# Designing a minibinder against an NlpC/P60 family protein

The target is an NlpC/P60 family protein from an Actinomycetes bacterium.

Target sequence: MRRPLIAVVLACLFSPAAQARVAPPPAPKRRPARLAHRVVAFAKHQLGVRYRWGGISRRTGFDCSGLVYAAYRSIGRKVPHSTWGQMALGVRVRFPRLRPGDLVFTNGGGHVVLVVSRRAAIQAPHTGARVSYVSLRSLRGEMVAARRLLR

Starting binder: DVIDLLNKENFSEAFEKYKKILAEQDGFDEEFEKEVGKKFKKLAKKLGLKYIKPESQANVYKMFSKLIKKEKQ

Predicted structure:
């Protein structure tokens, strides 16, 4: 019944020297990297969800910018539901400096993918497809822009 | 305004306005996109272009690209 609480305490509070007991440290201030992990985690949870033009949710399905919209909304960050609106945000990123959470734009800015690692992104690609991984290497020649929203 | 520009066959201006509207609006406007798609279909037939159904922003970009190429001719 209270196992989670006991497990959390066992490493810190079972010392006979209770005077050495230290309050848990405050949450780290490396907020951009933690927010990027949350954005990526959200996108990974959407793998397999159907593509839907105009979609912004798991229930309705996602389009490419809708997946990004929902992922950033999940951390309290509002972005427009359009690739061209998203392409105007943040700072420019060069391909070799891509990081998780970055946005990569292709097809003249009409398509967007969410970077999840140095080698991969997640996308909602087109009607008839599902949210899936895509190789960043495969997009390198098609990339027209990349943006970083988390600083 | 986008539909008016498409009617006048000012495709470059129509695309710039389209991008601006989408960058500024708060959500997906299904009625607006349906109107654009209907106009694309009529224009593709009129100009002898392959119609690309607007089922993604990439499709809209591709159709505008075809129209803009025709405008420059």

All structures and binding effects here are computer predictions, not laboratory measurements.

## 1. P54E

What happens when binder Pro54, in the loop before helix 4, becomes glutamate?

Result: The mutant is predicted to bind worse than the starting design. The backbone of Pro54 hydrogen-bonds to target Trp53, whereas the mutant has no reliable placement on the target. Proline restricts backbone motion, so it may hold this loop in a useful shape.

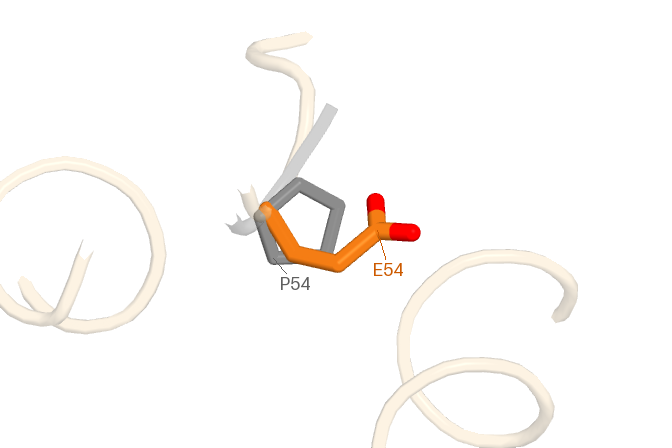
P54E has no target residue near enough to draw; in all close-ups the old side chain is gray, the new one orange and target residues blue. Each close-up shows one of several predicted models, with close polar atoms joined by dashes; the discussion ignores those that don't recur across predictions.

## 2. Q57L

How does leucine compare with binder Gln57 in helix 4?

Result: Predicted affinity falls. Gln57 lies against target Trp53, Ser82, Trp84 and Gly110, and hydrogen-bonds to both the backbone and side chain of Thr83. Leucine's side chain cannot form such bonds, which may be why the model finds no dependable complex.

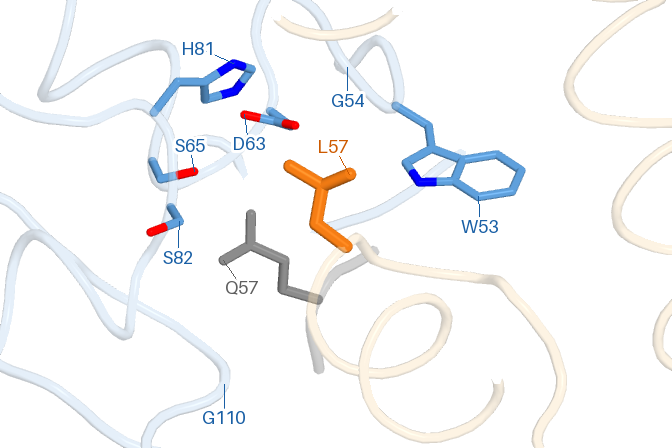
Q57L is shown with target residues including Trp53, His81, Ser82 and Gly110.

## 3. D26E

What comes of lengthening binder Asp26, in the loop after helix 2, to glutamate?

Result: The mutant scores above the starting design and becomes the best design so far. Asp26 forms a salt bridge with target Lys78, while Glu26 keeps the charge but holds no lasting contact in this model. The contacts do not explain the gain.

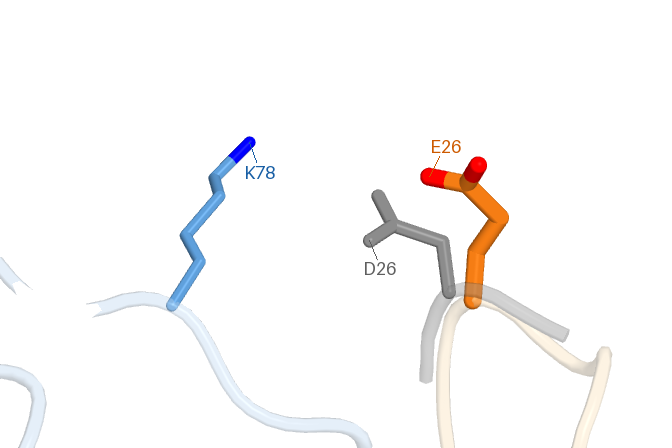
D26E is shown with target Lys78.

## 4. Y61S

What if binder Tyr61 in helix 4 becomes serine?

Result: This mutant scores below the best design so far, which now carries D26E. The tyrosine ring rests on target Trp84, Asn107 and Gly108, but serine only grazes these residues and Gly110. The patch appears to need a large side chain to cover it.

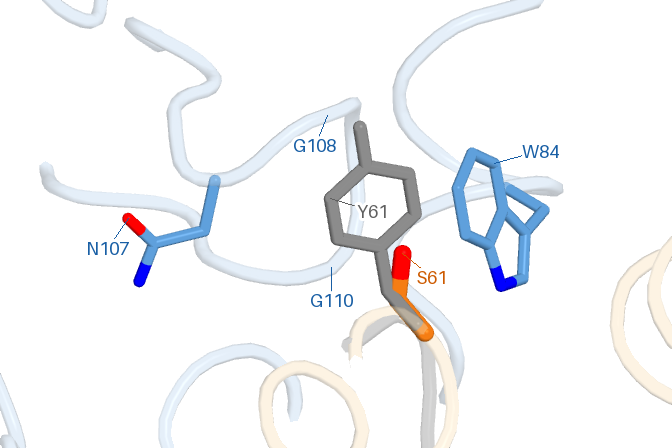
Y61S is shown with target Trp84, Asn107, Gly108 and Gly110.

## 5. E55D

How does shortening binder loop residue Glu55 to aspartate affect the design?

Result: Binding is predicted to be worse. Glu55 packs against target Thr127, and its backbone hydrogen-bonds to target Tyr51. Aspartate exchanges both for a hydrogen bond to Thr127. Since the charge is unchanged, the shorter reach probably matters.

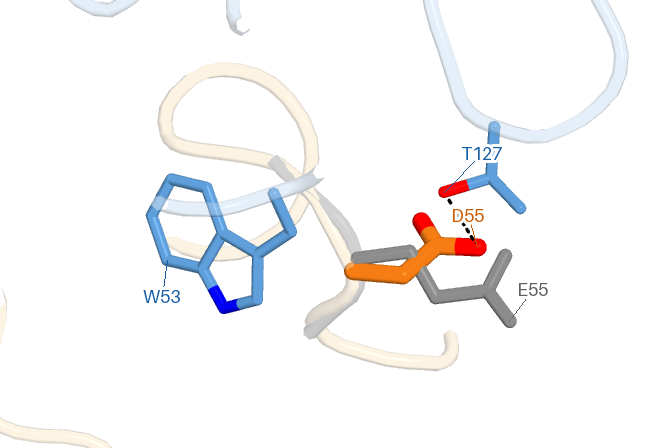
E55D is shown with target Trp53 and Thr127.

## 6. L22F

What does phenylalanine do in place of binder Leu22 in helix 2?

Result: Predicted affinity falls sharply. Leu22 sits against target Ser82 and Trp84, with a hydrogen bond from its backbone to Ser82. The mutant cannot be placed with confidence, perhaps because the ring is too bulky for so close an approach.

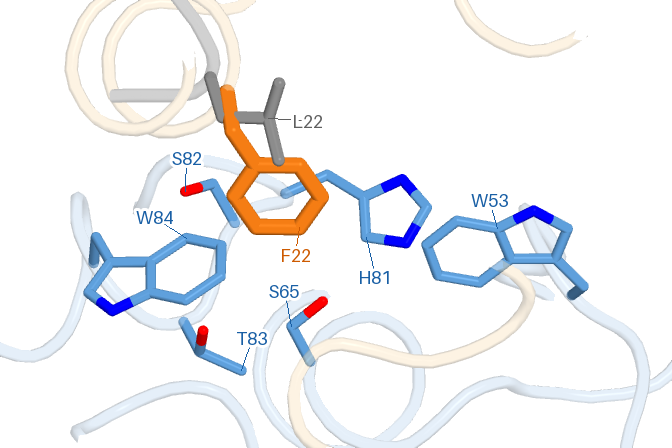
L22F, overlaid on the earlier design's pose, is shown with target residues including His81, Ser82, Thr83 and Trp84.

## 7. P54E

How does glutamate at binder position 54 fare with Glu26 present?

Result: The mutant scores far below the best design so far, and its position on the target is uncertain. Pro54 only brushes target Trp53 in this background, so its value may lie more in shaping the loop than in direct contact.

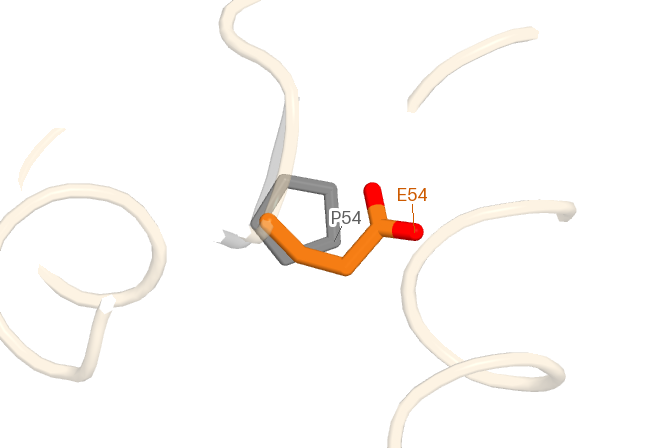
P54E is shown with no target residue in drawing range.

## 8. A23Q

What follows when binder Ala23 in helix 2 becomes glutamine?

Result: The mutant is predicted to bind much worse. Ala23 lightly touches target Pro80, Ser82, Trp84 and Gly85, while the glutamine version yields no trustworthy arrangement. A light contact need not mean spare room: alanine may be what lets the helix lie close.

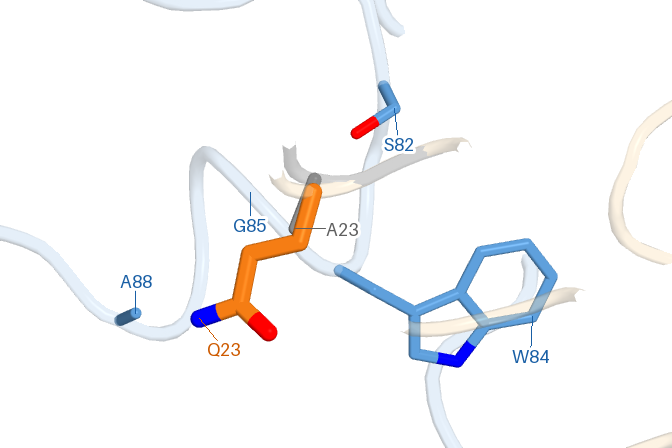
A23Q is shown with target Ser82, Trp84, Gly85 and Ala88.

## 9. F28Y

What is the effect of adding a hydroxyl to binder loop residue Phe28?

Result: Predicted affinity falls steeply. Phe28 lies on target Trp53 and Gly54, but with tyrosine no clear binding mode emerges. The hydroxyl makes the ring longer and more polar, and a snug site may accommodate neither change.

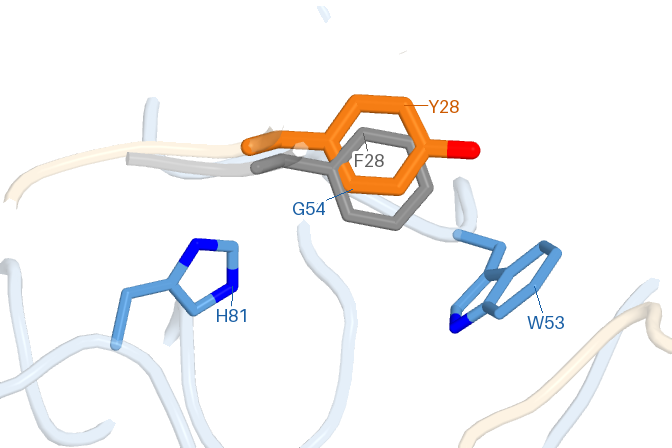
F28Y is shown with target Trp53, Gly54 and His81.

## 10. E55L

How does the design respond to leucine at binder Glu55?

Result: It scores well below the best design so far. Glutamate's contacts with target Tyr51 and Thr127 give way to an unreliable complex. Both leucine and aspartate branch earlier than glutamate, suggesting that this position suits a longer side chain with a polar tip.

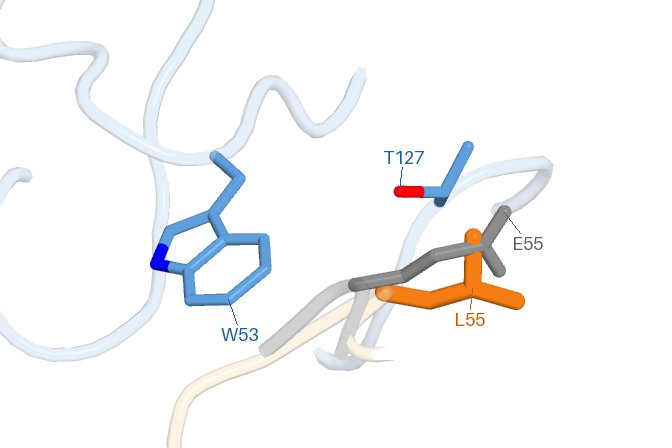
E55L is shown with target Trp53 and Thr127.

## 11. L22E

What happens with glutamate in place of binder Leu22?

Result: Much worse binding is predicted, with no convincing placement. Leucine offers a nonpolar surface to target Ser82 and Trp84. Glutamate would put a charge against the tryptophan ring, where it would probably lose water without gaining a compensating partner.

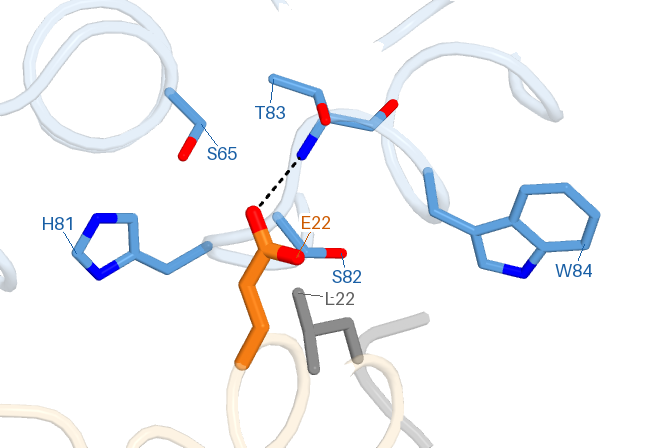
L22E is shown with target residues including His81, Ser82, Thr83 and Trp84.

## 12. Y18L

How does leucine compare with binder Tyr18 in helix 2?

Result: The mutant scores far below the best design so far. Tyr18 packs against target Trp84, and the model cannot settle on a complex once it is replaced. Leucine is hydrophobic but smaller, so the broad aromatic ring likely matters.

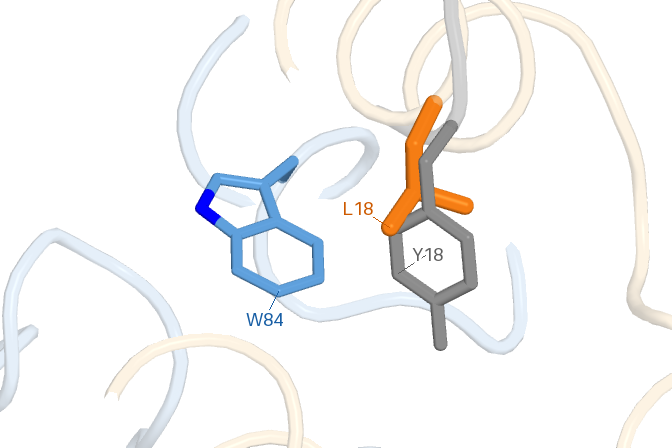
Y18L, overlaid on the earlier design's pose, is shown with target Trp84.

## 13. Q57G

What if binder Gln57 becomes glycine?

Result: Predicted affinity falls heavily, and the binding geometry is left in doubt. Glycine has no side chain to hydrogen-bond with target Thr83 or to fill the space by Ser82, Trp84 and Gly110. It may also loosen helix 4.

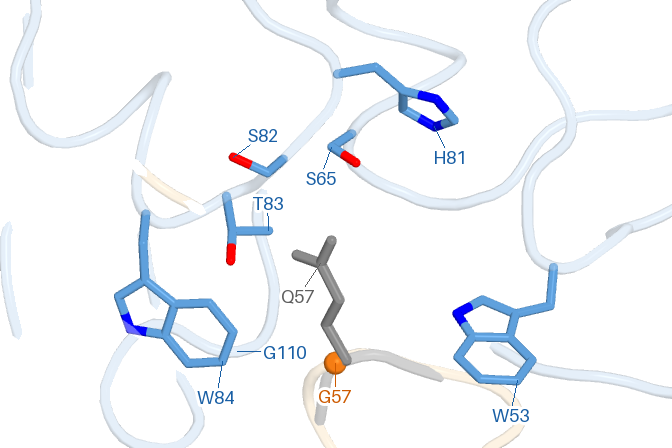
Q57G is shown with target residues including Ser82, Thr83, Trp84 and Gly110.

## 14. L22V

What does valine do in place of binder Leu22?

Result: The mutant is predicted to bind far better, and L22V joins D26E in the best design so far. Valine keeps the backbone hydrogen bond to target Ser82 and the packing on Ser82 and Trp84. Unchanged contacts cannot explain the gain, but the phenylalanine and glutamate results suggest that a compact, nonpolar side chain fits best.

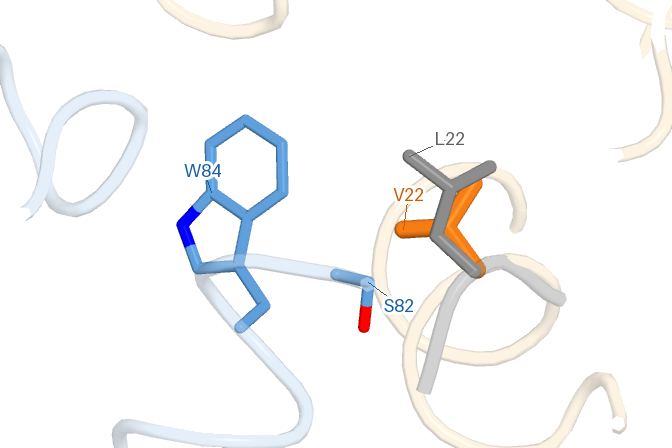
L22V is shown with target Ser82 and Trp84.

## 15. F28W

What comes of replacing binder Phe28 with tryptophan?

Result: Predicted affinity falls a long way. Phenylalanine covers target Trp53 and Gly54, whereas the tryptophan mutant finds no secure position. Like tyrosine, tryptophan adds bulk and a polar group, so the site seems to prefer the plain phenyl ring.

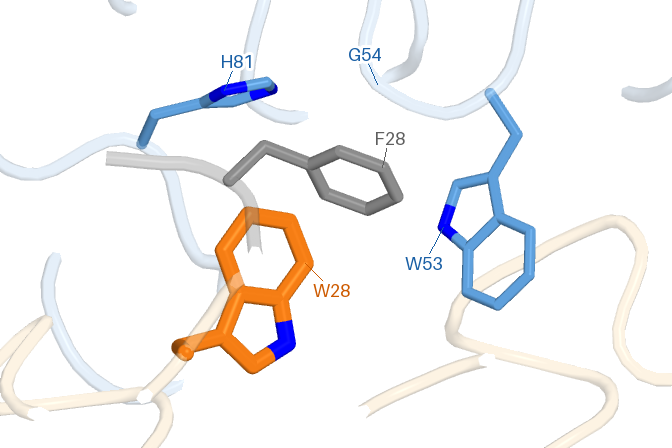
F28W, overlaid on the earlier design's pose, is shown with target Trp53, Gly54 and His81.

## 16. Q57G

How does glycine at binder position 57 fare with Val22 present?

Result: It scores far below the best design so far. The hydrogen bonds to target Thr83 disappear, and Gly57 only skims target Trp53, Trp84 and Gly110. Binder Pro54 also trades its packing on Trp53 for a backbone hydrogen bond. Together with Q57L, this points to glutamine's amide as an anchor.

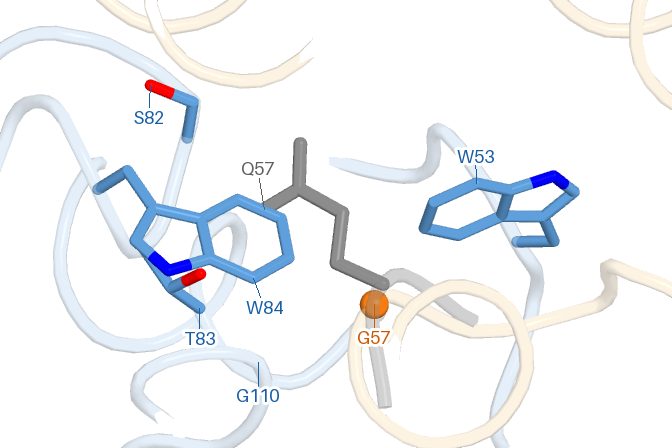
Q57G is shown with target Trp53, Ser82, Thr83, Trp84 and Gly110.

## 17. E33R

What happens when binder Glu33 in helix 3 becomes arginine?

Result: The mutant is predicted to bind much worse. Glu33 leans on target Trp53, while the arginine version gives no credible complex. The target is rich in arginine, so reversing the charge may add repulsion, though the extra length could also interfere.

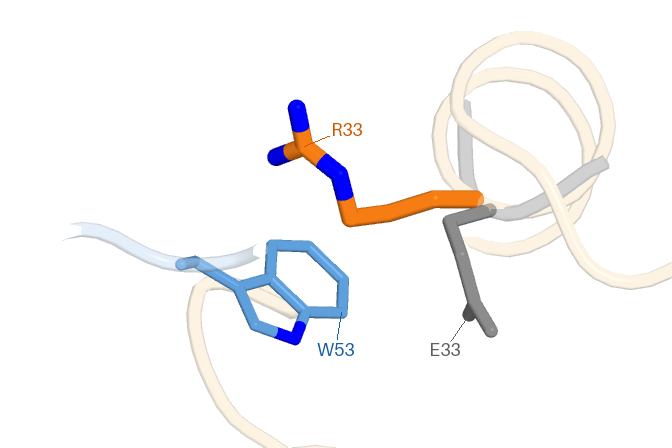
E33R, overlaid on the earlier design's pose, is shown with target Trp53.

## 18. I21T

What is the effect of threonine at binder Ile21 in helix 2?

Result: Predicted affinity falls sharply, and the mutant's placement is unresolved. Ile21 has no persistent contact with the target, so the contacts offer no explanation. A smaller, more polar residue may weaken the binder's own packing.

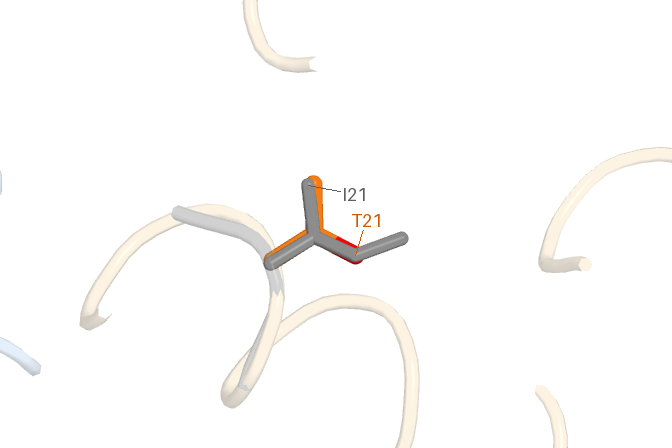
I21T is overlaid on the earlier design's pose, with no target residue near enough to draw.

## 19. N59D

What if binder Asn59 in helix 4 becomes aspartate?

Result: The mutant scores above the best design so far, and the edit is kept. Neither residue touches the target consistently, but neighboring binder Val60 now packs on target Trp53. The gain may come from a small shift in the helix or from added negative charge facing a basic target.

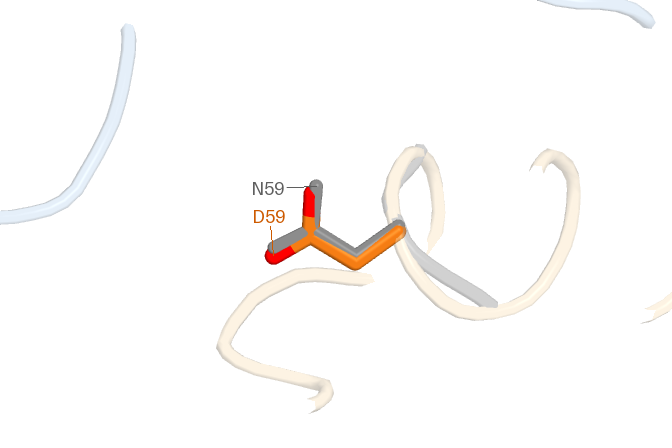
N59D is shown with no target residue in drawing range.

## The final design

The best design overall combines L22V, D26E and N59D. It is predicted to bind far better than the starting design, and its interface is modelled with confidence. In this complex, binder Glu26 does form a salt bridge with target Lys78, and binder Glu55 also hydrogen-bonds to target Thr127.

Final binder: DVIDLLNKENFSEAFEKYKKIVAEQEGFDEEFEKEVGKKFKKLAKKLGLKYIKPESQADVYKMFSKLIKKEKQ

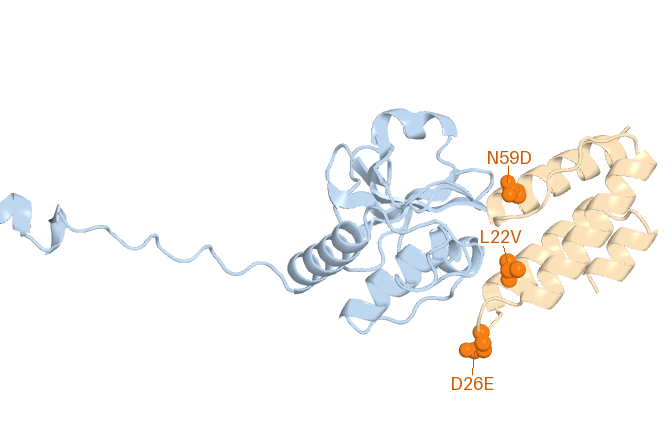
The final complex shows the target in pale blue and the binder in pale orange, with side chains that differ from the start as orange spheres.

## What this target wants from a binder

The predictions favor a binder that fits closely around target Trp84 and Trp53. Against Trp84, they favor aromatic rings at binder positions 18 and 61 and a compact, nonpolar valine at 22, with the untested Phe15 and Lys19 completing the patch. Against Trp53, they favor phenylalanine at 28, glutamate at 33 and proline at 54, joined by Val60.

Between these patches, binder Gln57 appears to anchor the interface through hydrogen bonds to target Thr83. Backbone hydrogen bonds link binder Val22 to target Ser82, binder Glu55 to target Tyr51, and binder Ala58 to target Gly110. Glutamate is preferred at binder positions 26 and 55, and aspartate at 59.

The predictions argue against extra bulk at binder positions 22, 23 and 28, against charge at 22 or 54, and against arginine at 33. They also disfavor trimming Tyr18, Glu55 or Tyr61, removing the amide of Gln57, or swapping Ile21 for threonine, even though it makes no steady contact with the target.